Mutating a minibinder against a LysR-type protein

The target was an HTH LysR-type domain-containing protein from Pseudomonadota: MPQNTQNLPPLEWIRVFEASARLGSFTAAANELGLTQAAVSQRIKNLELHLGAQLFSRQARGVILSTQGEAWLPHVQAALAELLHSAANLFEQPRRKISIAASSSVIELWIVPRLGSITRRLPHVQLSFETIQNLPDYERLEVDFEIRFGTGNWAGREALQLFAEELTPLASPSLLGGDPNWQDRPRIATSGPRVGWRDWSNAMGEPPGPTPLLRFDTFVQSLRAAEAGAGVLLGSLALCANAIAAGRLQRLTERTLRMEAGYWISWARSHPAFAEQRGLVDCLANA

The starting binder had 86 residues: MLLYGRPFVDIKVATPYGVVVAAREVRRKRDSRMFELLLEDEEGFVTPTFLTVYDDGSAALGHSNGFQVILSQPILDELAREVRKL

Backbone model:
Amino acid sequence: MPQNTQNLPPLEWIRVFEASARLGSFTAAANELGLTQAAVSQRIKNLELHLGAQLFSRQARGVILSTQGEAWLPHVQAALAELLHSAANLFEQPRRKISIAASSSVIELWIVPRLGSITRRLPHVQLSFETIQNLPDYERLEVDFEIRFGTGNWAGREALQLFAEELTPLASPSLLGGDPNWQDRPRIATSGPRVGWRDWSNAMGEPPGPTPLLRFDTFVQSLRAAEAGAGVLLGSLALCANAIAAGRLQRLTERTLRMEAGYWISWARSHPAFAEQRGLVDCLANA
Amino acid sequence: MLLYGRPFVDIKVATPYGVVVAAREVRRKRDSRMFELLLEDEEGFVTPTFLTVYDDGSAALGHSNGFQVILSQPILDELAREVRKL
Repeated sequence: MPQNTQNLPPLEWIRVFEASARLGSFTAAANELGLTQAAVSQRIKNLELHLGAQLFSRQARGVILSTQGEAWLPHVQAALAELLHSAANLFEQPRRKISIAASSSVIELWIVPRLGSITRRLPHVQLSFETIQNLPDYERLEVDFEIRFGTGNWAGREALQLFAEELTPLASPSLLGGDPNWQDRPRIATSGPRVGWRDWSNAMGEPPGPTPLLRFDTFVQSLRAAEAGAGVLLGSLALCANAIAAGRLQRLTERTLRMEAGYWISWARSHPAFAEQRGLVDCLANA
Repeated sequence: MLLYGRPFVDIKVATPYGVVVAAREVRRKRDSRMFELLLEDEEGFVTPTFLTVYDDGSAALGHSNGFQVILSQPILDELAREVRKL
């Protein structure tokens, strides 16, 4: 057995292990690597024999890592990533470019907090973000992905939902000064044909509140004004999640207004599938 | 084709978000025309939104700041009828 501790297994077997573990499926790993499912299974078996250890649980149905498989996977991923990174840098290989269009609010409040995860998952991709201020900008853009609020049904496009939308009153602690009565405080509105404070009052069966003192044309600006203590925001729970977690904004009620529409990432149906598409979507759909 | 500098024409169409009080054509494509609509809310603030009208008679209301505007089909049809007069 000393020979096995001194000899690295074939790189192909290690690549098969990494893909199978990451994708959770021998069939998916086979598709990515250009192999049959039978070939994937055999390479895993050979790797386990070479190491003298099981990397996947014998007792589990499907692709479940053993304790040793879980412990080894991060090391395998780091080594493979370093090989890919160094080769790209040394041999000037072109980077895959992916462009994403979204509103400034989605970019700042949803994408930016997830950039660490995205760049770790997609280390060889050059990402660009195109800020959309109004609908004509969306129609002019030739981007790989769009993120839109809506129902997910756009002609000629495939779409996956990133998150649902729920609205609730939020304010900075500084606005309230410990007073739980928020209904008469100044209100902030975001301009446009969107659900607003009147819709909130109607849905809650409450009398109308004060006319909003402040109005902004982007949600992210409305959020910043609320963080500054300027008024109560009718806020997106999803887009405000970091502000709430950090204590910059607090919920003023347990009630929410649930939207039928949500936020979707979409691409043209004719667009070629990118190997990185799943990784990008996983990062944007999950915290 | 972008159509900058055209004047707004008064219209009046009620929506759940306020009243569309003006429209102008801002873009024309082979199968569609796009209109900028001025939406006046209950507090009197006016904001733009965008409507695309297709040759087949259908219409779609575009996003304001990336937000899809959700309207019933009767209101969309009324908006389409009004802007086709332009």

All structures and outcomes here were computed, not measured. Every residue numbered above 100 below belongs to the target, and the others to the binder.

The site combined nonpolar patches, exposed backbone and charged side chains. Binder M34 and F50 rested on target L135, while Y17, L39 and V69 gathered around P193. Binder Q68 paired its backbone with the target strand at F149. Salt bridges linked R27 to target E139, E42 to R198, and D41 and E43 to R215. Each variant was made from the best design so far, called the parent.

The M34->Y, E43->K variant's affinity was estimated to be lower than the parent's. It had no reliable pose, so its contacts were unknown. Tyrosine may have fitted poorly where methionine met target L135, and lysine may have turned attraction to R215 into repulsion.

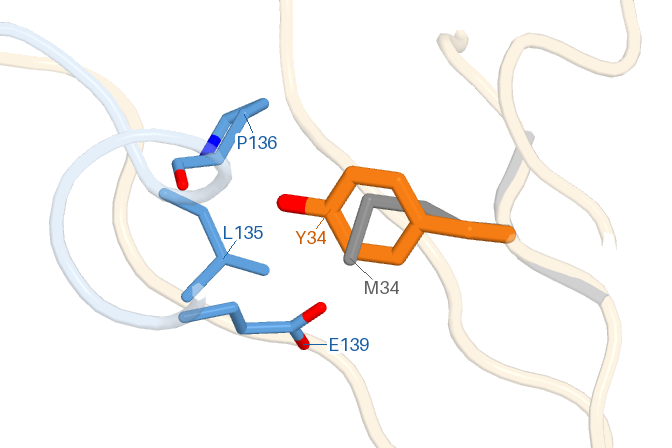
M34->Y overlaid on the parent's pose near target L135, P136 and E139, with the old side chain gray, the new one orange and target residues blue. Only one of the repeated predictions is pictured each time, with dashes for its possible hydrogen bonds; the text goes by what most predictions agree on, which may be fewer bonds.

For Y17->I, R27->H and K29->G, predicted binding was lower, again without a trustworthy pose. The mutations removed an aromatic ring from target P193 and R194, and an arginine that held E139 and the backbone of P136. K29 had only grazed E139, but glycine could have loosened its strand.

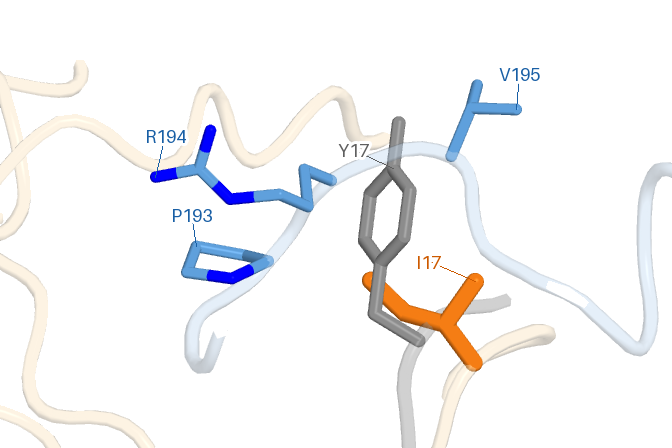
Y17->I overlaid on the parent's pose near target P193, R194 and V195.

Carrying T49->V and G62->D, the modelled complex appeared far more stable. Both strand positions had scarcely reached the target. Now V49, with a methyl in place of threonine's hydroxyl, sat against the ring of P193, and D62 lay on L135 and formed a salt bridge with R148. Elsewhere V26 gained contact with P136, while N65 lost a hydrogen bond to D217. Either mutation could have driven the gain, and both were carried forward.

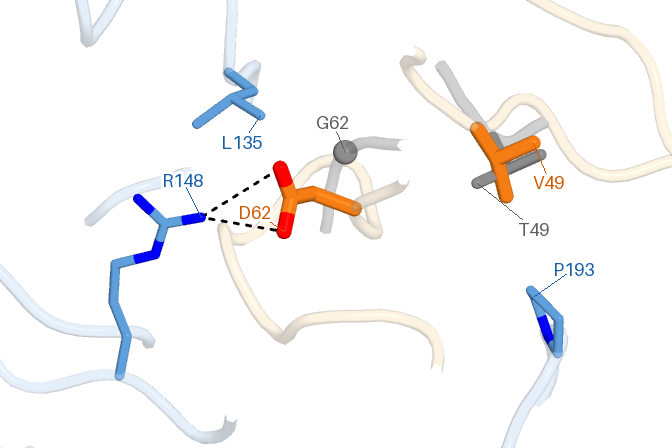
G62->D and T49->V with target L135, R148 and P193.

With L2->K, H63->V and Q68->Y, the binder was predicted to bind far less readily and could not be placed with confidence. In the parent, L2 touched target P136, H63 hydrogen-bonded to the backbone of P193, and Q68 bonded to T151. A charge beside proline, or branching and bulk in the loop, may have fitted badly.

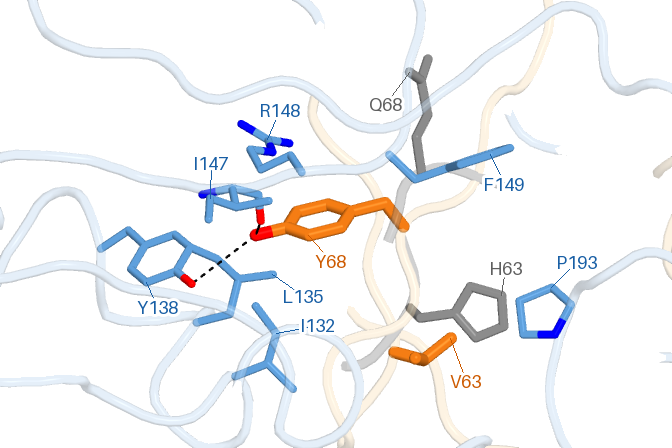
Q68->Y and H63->V with target residues including R148, F149 and P193.

After H63->A and Q68->E, predicted affinity was retained, and the parent stayed. Alanine lost histidine's hydrogen bond but still touched P193, suggesting that the bond was dispensable. Glutamate, shaped much like glutamine, preserved the bonds to F149 and T151.

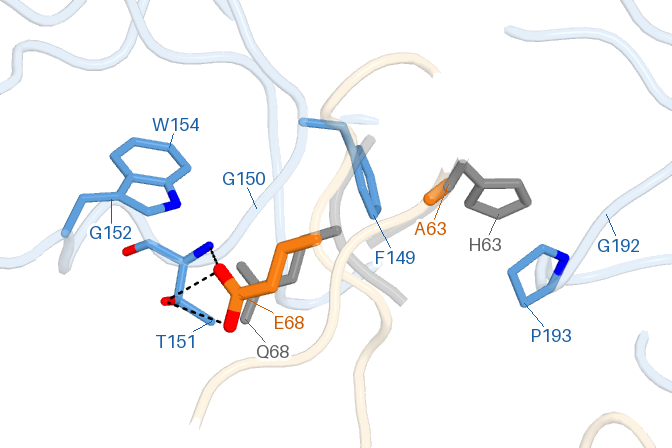
Q68->E and H63->A with target F149, T151 and P193.

Set against the parent, the Y4->R, H63->Q, F67->D variant was predicted to bind tighter. D67 gave up phenylalanine's contacts with target S103, V106 and Y263, but stayed against F149 and hydrogen-bonded to its backbone. Q63 touched P193 without histidine's hydrogen bond. Y4 had lacked a steady contact, and R4 sat near the like charge of R140, which hardly explained a gain. The new bond may have helped, but no mutation was tested alone. All three entered the parent.

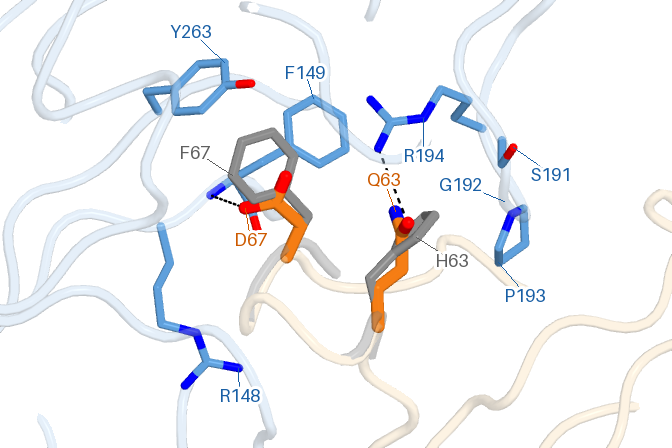
H63->Q and F67->D with target F149, P193 and Y263.

The E42->S, E43->G variant's affinity was estimated to be close to that of the parent, which was kept. Serine replaced the salt bridge to target R198 with a hydrogen bond, and glycine removed a side chain that by then only brushed T211 and R215. These loop charges seemed to contribute little.

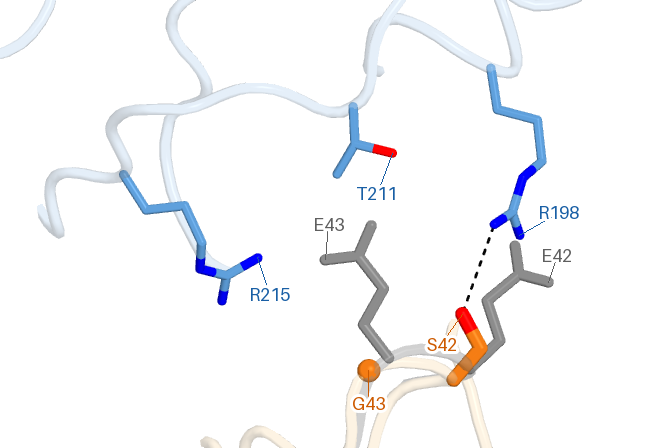
E42->S and E43->G with target R198, T211 and R215.

For V26->M, R27->N and V69->L, computed binding was lower. M26 and L69 still met P136 and P193 respectively, but the short, neutral N27 lost the salt bridge to E139 and the hydrogen bond to P136. That was a plausible cause, although other contacts shifted too, with D67 losing its bond to F149.

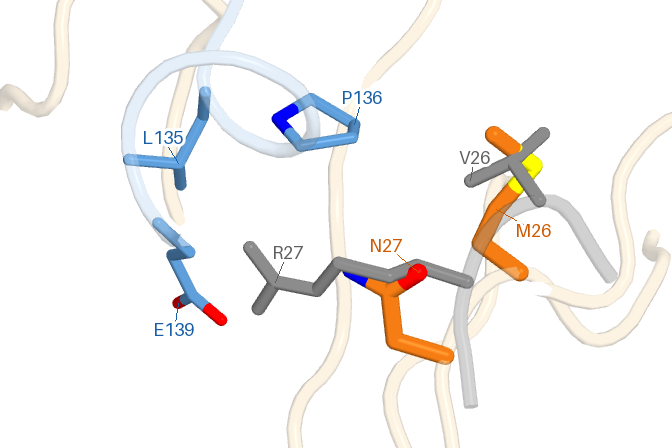
R27->N and V26->M with target L135, P136 and E139.

Carrying L2->I and K29->E, the modelled complex appeared about as stable as before, and the parent stood. I2 drew back from target P136, and E29 lost lysine's salt bridge to E139. Tolerance of a charge reversal suggested that this bridge was peripheral.

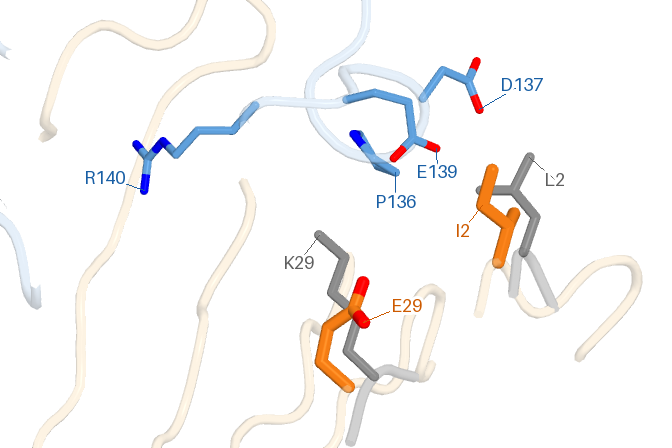
L2->I and K29->E with target P136, D137 and E139.

Given D41->N and N65->S, the binder was expected to bind far less readily. Asparagine kept aspartate's shape but lacked its charge, and the salt bridge from position 41 to target R215 vanished. The smaller S65 only skimmed S103, where N65 had nestled. Either loss could have mattered, and a new bridge from E43 to R215 apparently did not compensate.

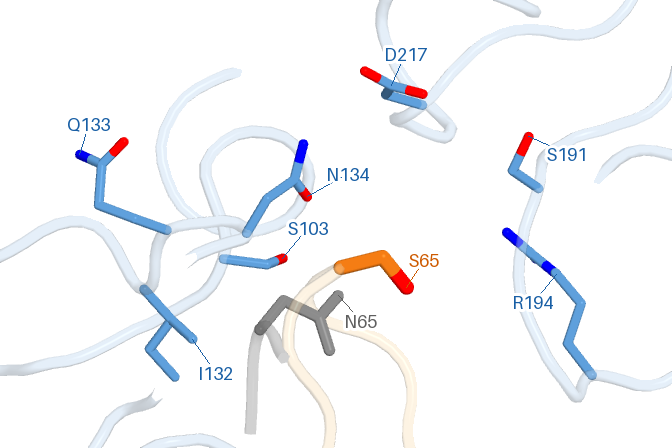
N65->S with target S103, Q133 and N134.

Predicted affinity was retained with L39->I and D62->E, leaving the parent in place. Isoleucine covered P193 as leucine had, and the longer glutamate still lay on L135 and paired with R148. Chemical character seemed to count for more than exact shape here.

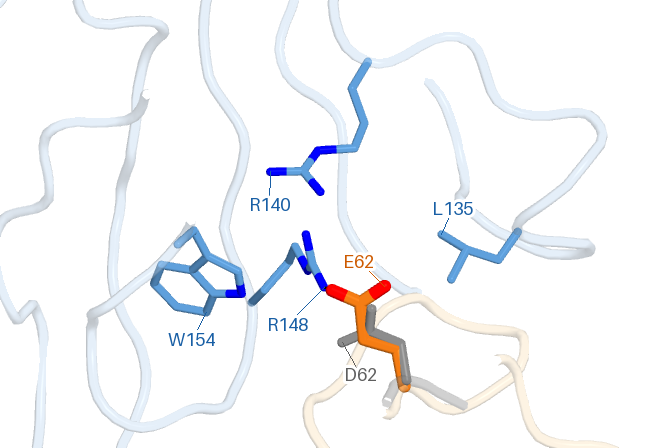
D62->E with target L135, R140, R148 and W154.

Compared with the parent, the K29->V, N65->W variant was predicted to bind far more weakly, and no dependable pose emerged. Since the bridge from K29 to E139 had been lost harmlessly before, suspicion fell on tryptophan, perhaps too large for asparagine's place beside target S103.

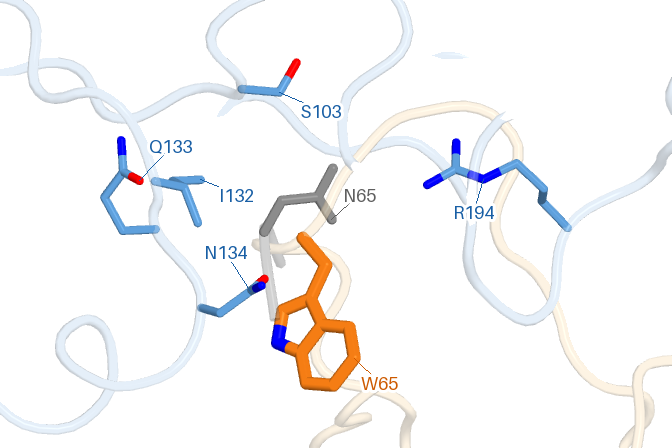
N65->W with target S103, I132 and R194.

The K29->L, N65->S, Q68->E variant's affinity was estimated to be far lower than the parent's, and its placement was uncertain. E68 had earlier preserved the bonds to F149 and T151, and K29 had seemed expendable. N65->S had now appeared in two large declines, pointing to the fit against S103 without proving its role.

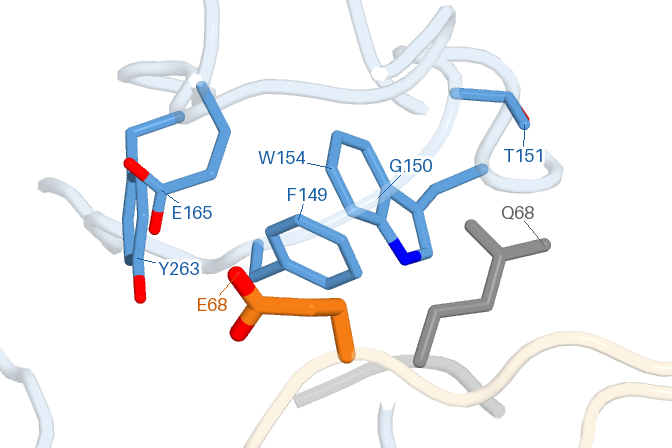
Q68->E overlaid on the parent's pose near target F149, G150 and T151.

For K29->R, F45->Y and Q68->M, predicted binding held steady, and the parent remained. R29 lost the bridge to E139, while Y45 lay against R215 as phenylalanine had. M68 gave up the hydrogen bonds to T151, rested against T151 and W154, and kept the backbone pairing with F149. That pairing, which needs no particular side chain, may have been the position's main contribution.

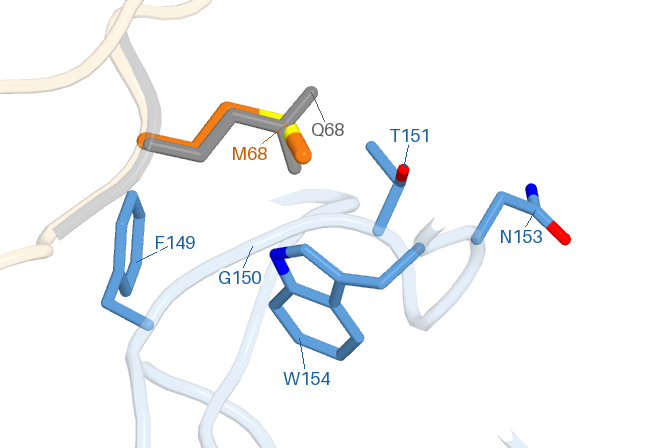
Q68->M with target F149, T151 and W154.

Carrying K29->R, Q63->T and V69->L, the modelled complex appeared far less stable. Local contacts explained little: T63 and L69 both still met P193, and R29, which lost the bridge to E139, had just been tolerated. Elsewhere, Y17 left R194, D41 lost its bridge to R215, and D67 lost its bond to F149. Branched threonine or larger leucine may have shifted the binder's seating.

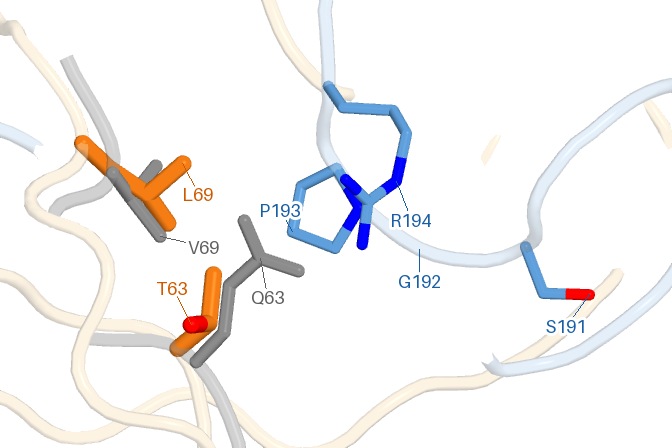
Q63->T and V69->L with target G192, P193 and R194.

With L2->F and D67->P, the binder was predicted to bind far less readily, and its pose was unresolved. Proline lacks both aspartate's carboxylate and a backbone NH, and its rigidity may have distorted the loop along target F149. The larger F2 could also have crowded P136.

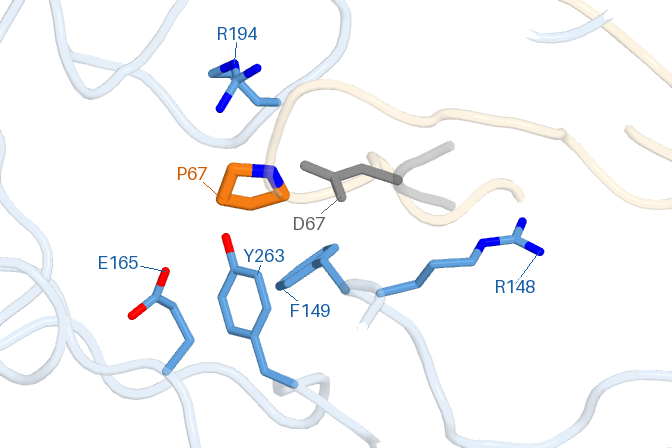
D67->P overlaid on the parent's pose near target R148, F149 and Y263.

The best design carried Y4->R, T49->V, G62->D, H63->Q and F67->D. It had a confidently modelled interface and was predicted to bind far better than the start: MLLRGRPFVDIKVATPYGVVVAAREVRRKRDSRMFELLLEDEEGFVTPVFLTVYDDGSAALDQSNGDQVILSQPILDELAREVRKL

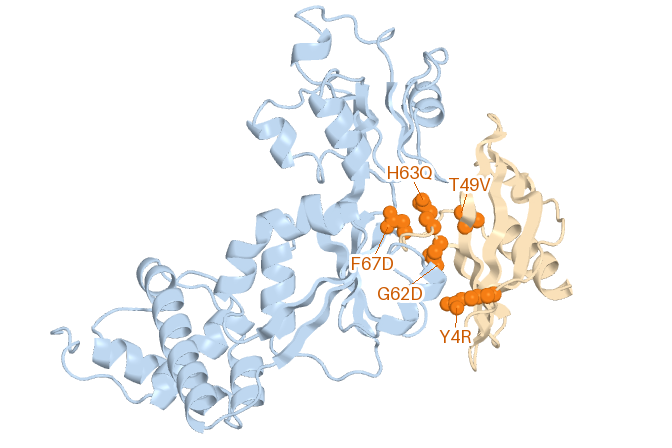
The final complex, with the target pale blue, the binder pale orange and side chains that differ from the start as orange spheres.

Overall, the predictions favored nonpolar cover for two target patches: binder Y17, L39 or I39, V49 and V69 around P193, and V26, M34 and F50 over L135 and P136. They also favored matched charges, with an acid at 62 for R148, aspartate at 41 for R215 and arginine at 27 for E139. In the binder's loop, they preferred asparagine at 65 beside S103, aspartate at 67 against F149, and backbone pairing from 68, where glutamine, glutamate and methionine all served. Positions 29 and 42 were more forgiving.

The predictions argued against serine or tryptophan at 65, proline at 67, tyrosine at 68, beta-branched residues at 63, leucine at 69, and removing the charge at 27 or 41. Because mutations always came in groups, each of these preferences remained an inference.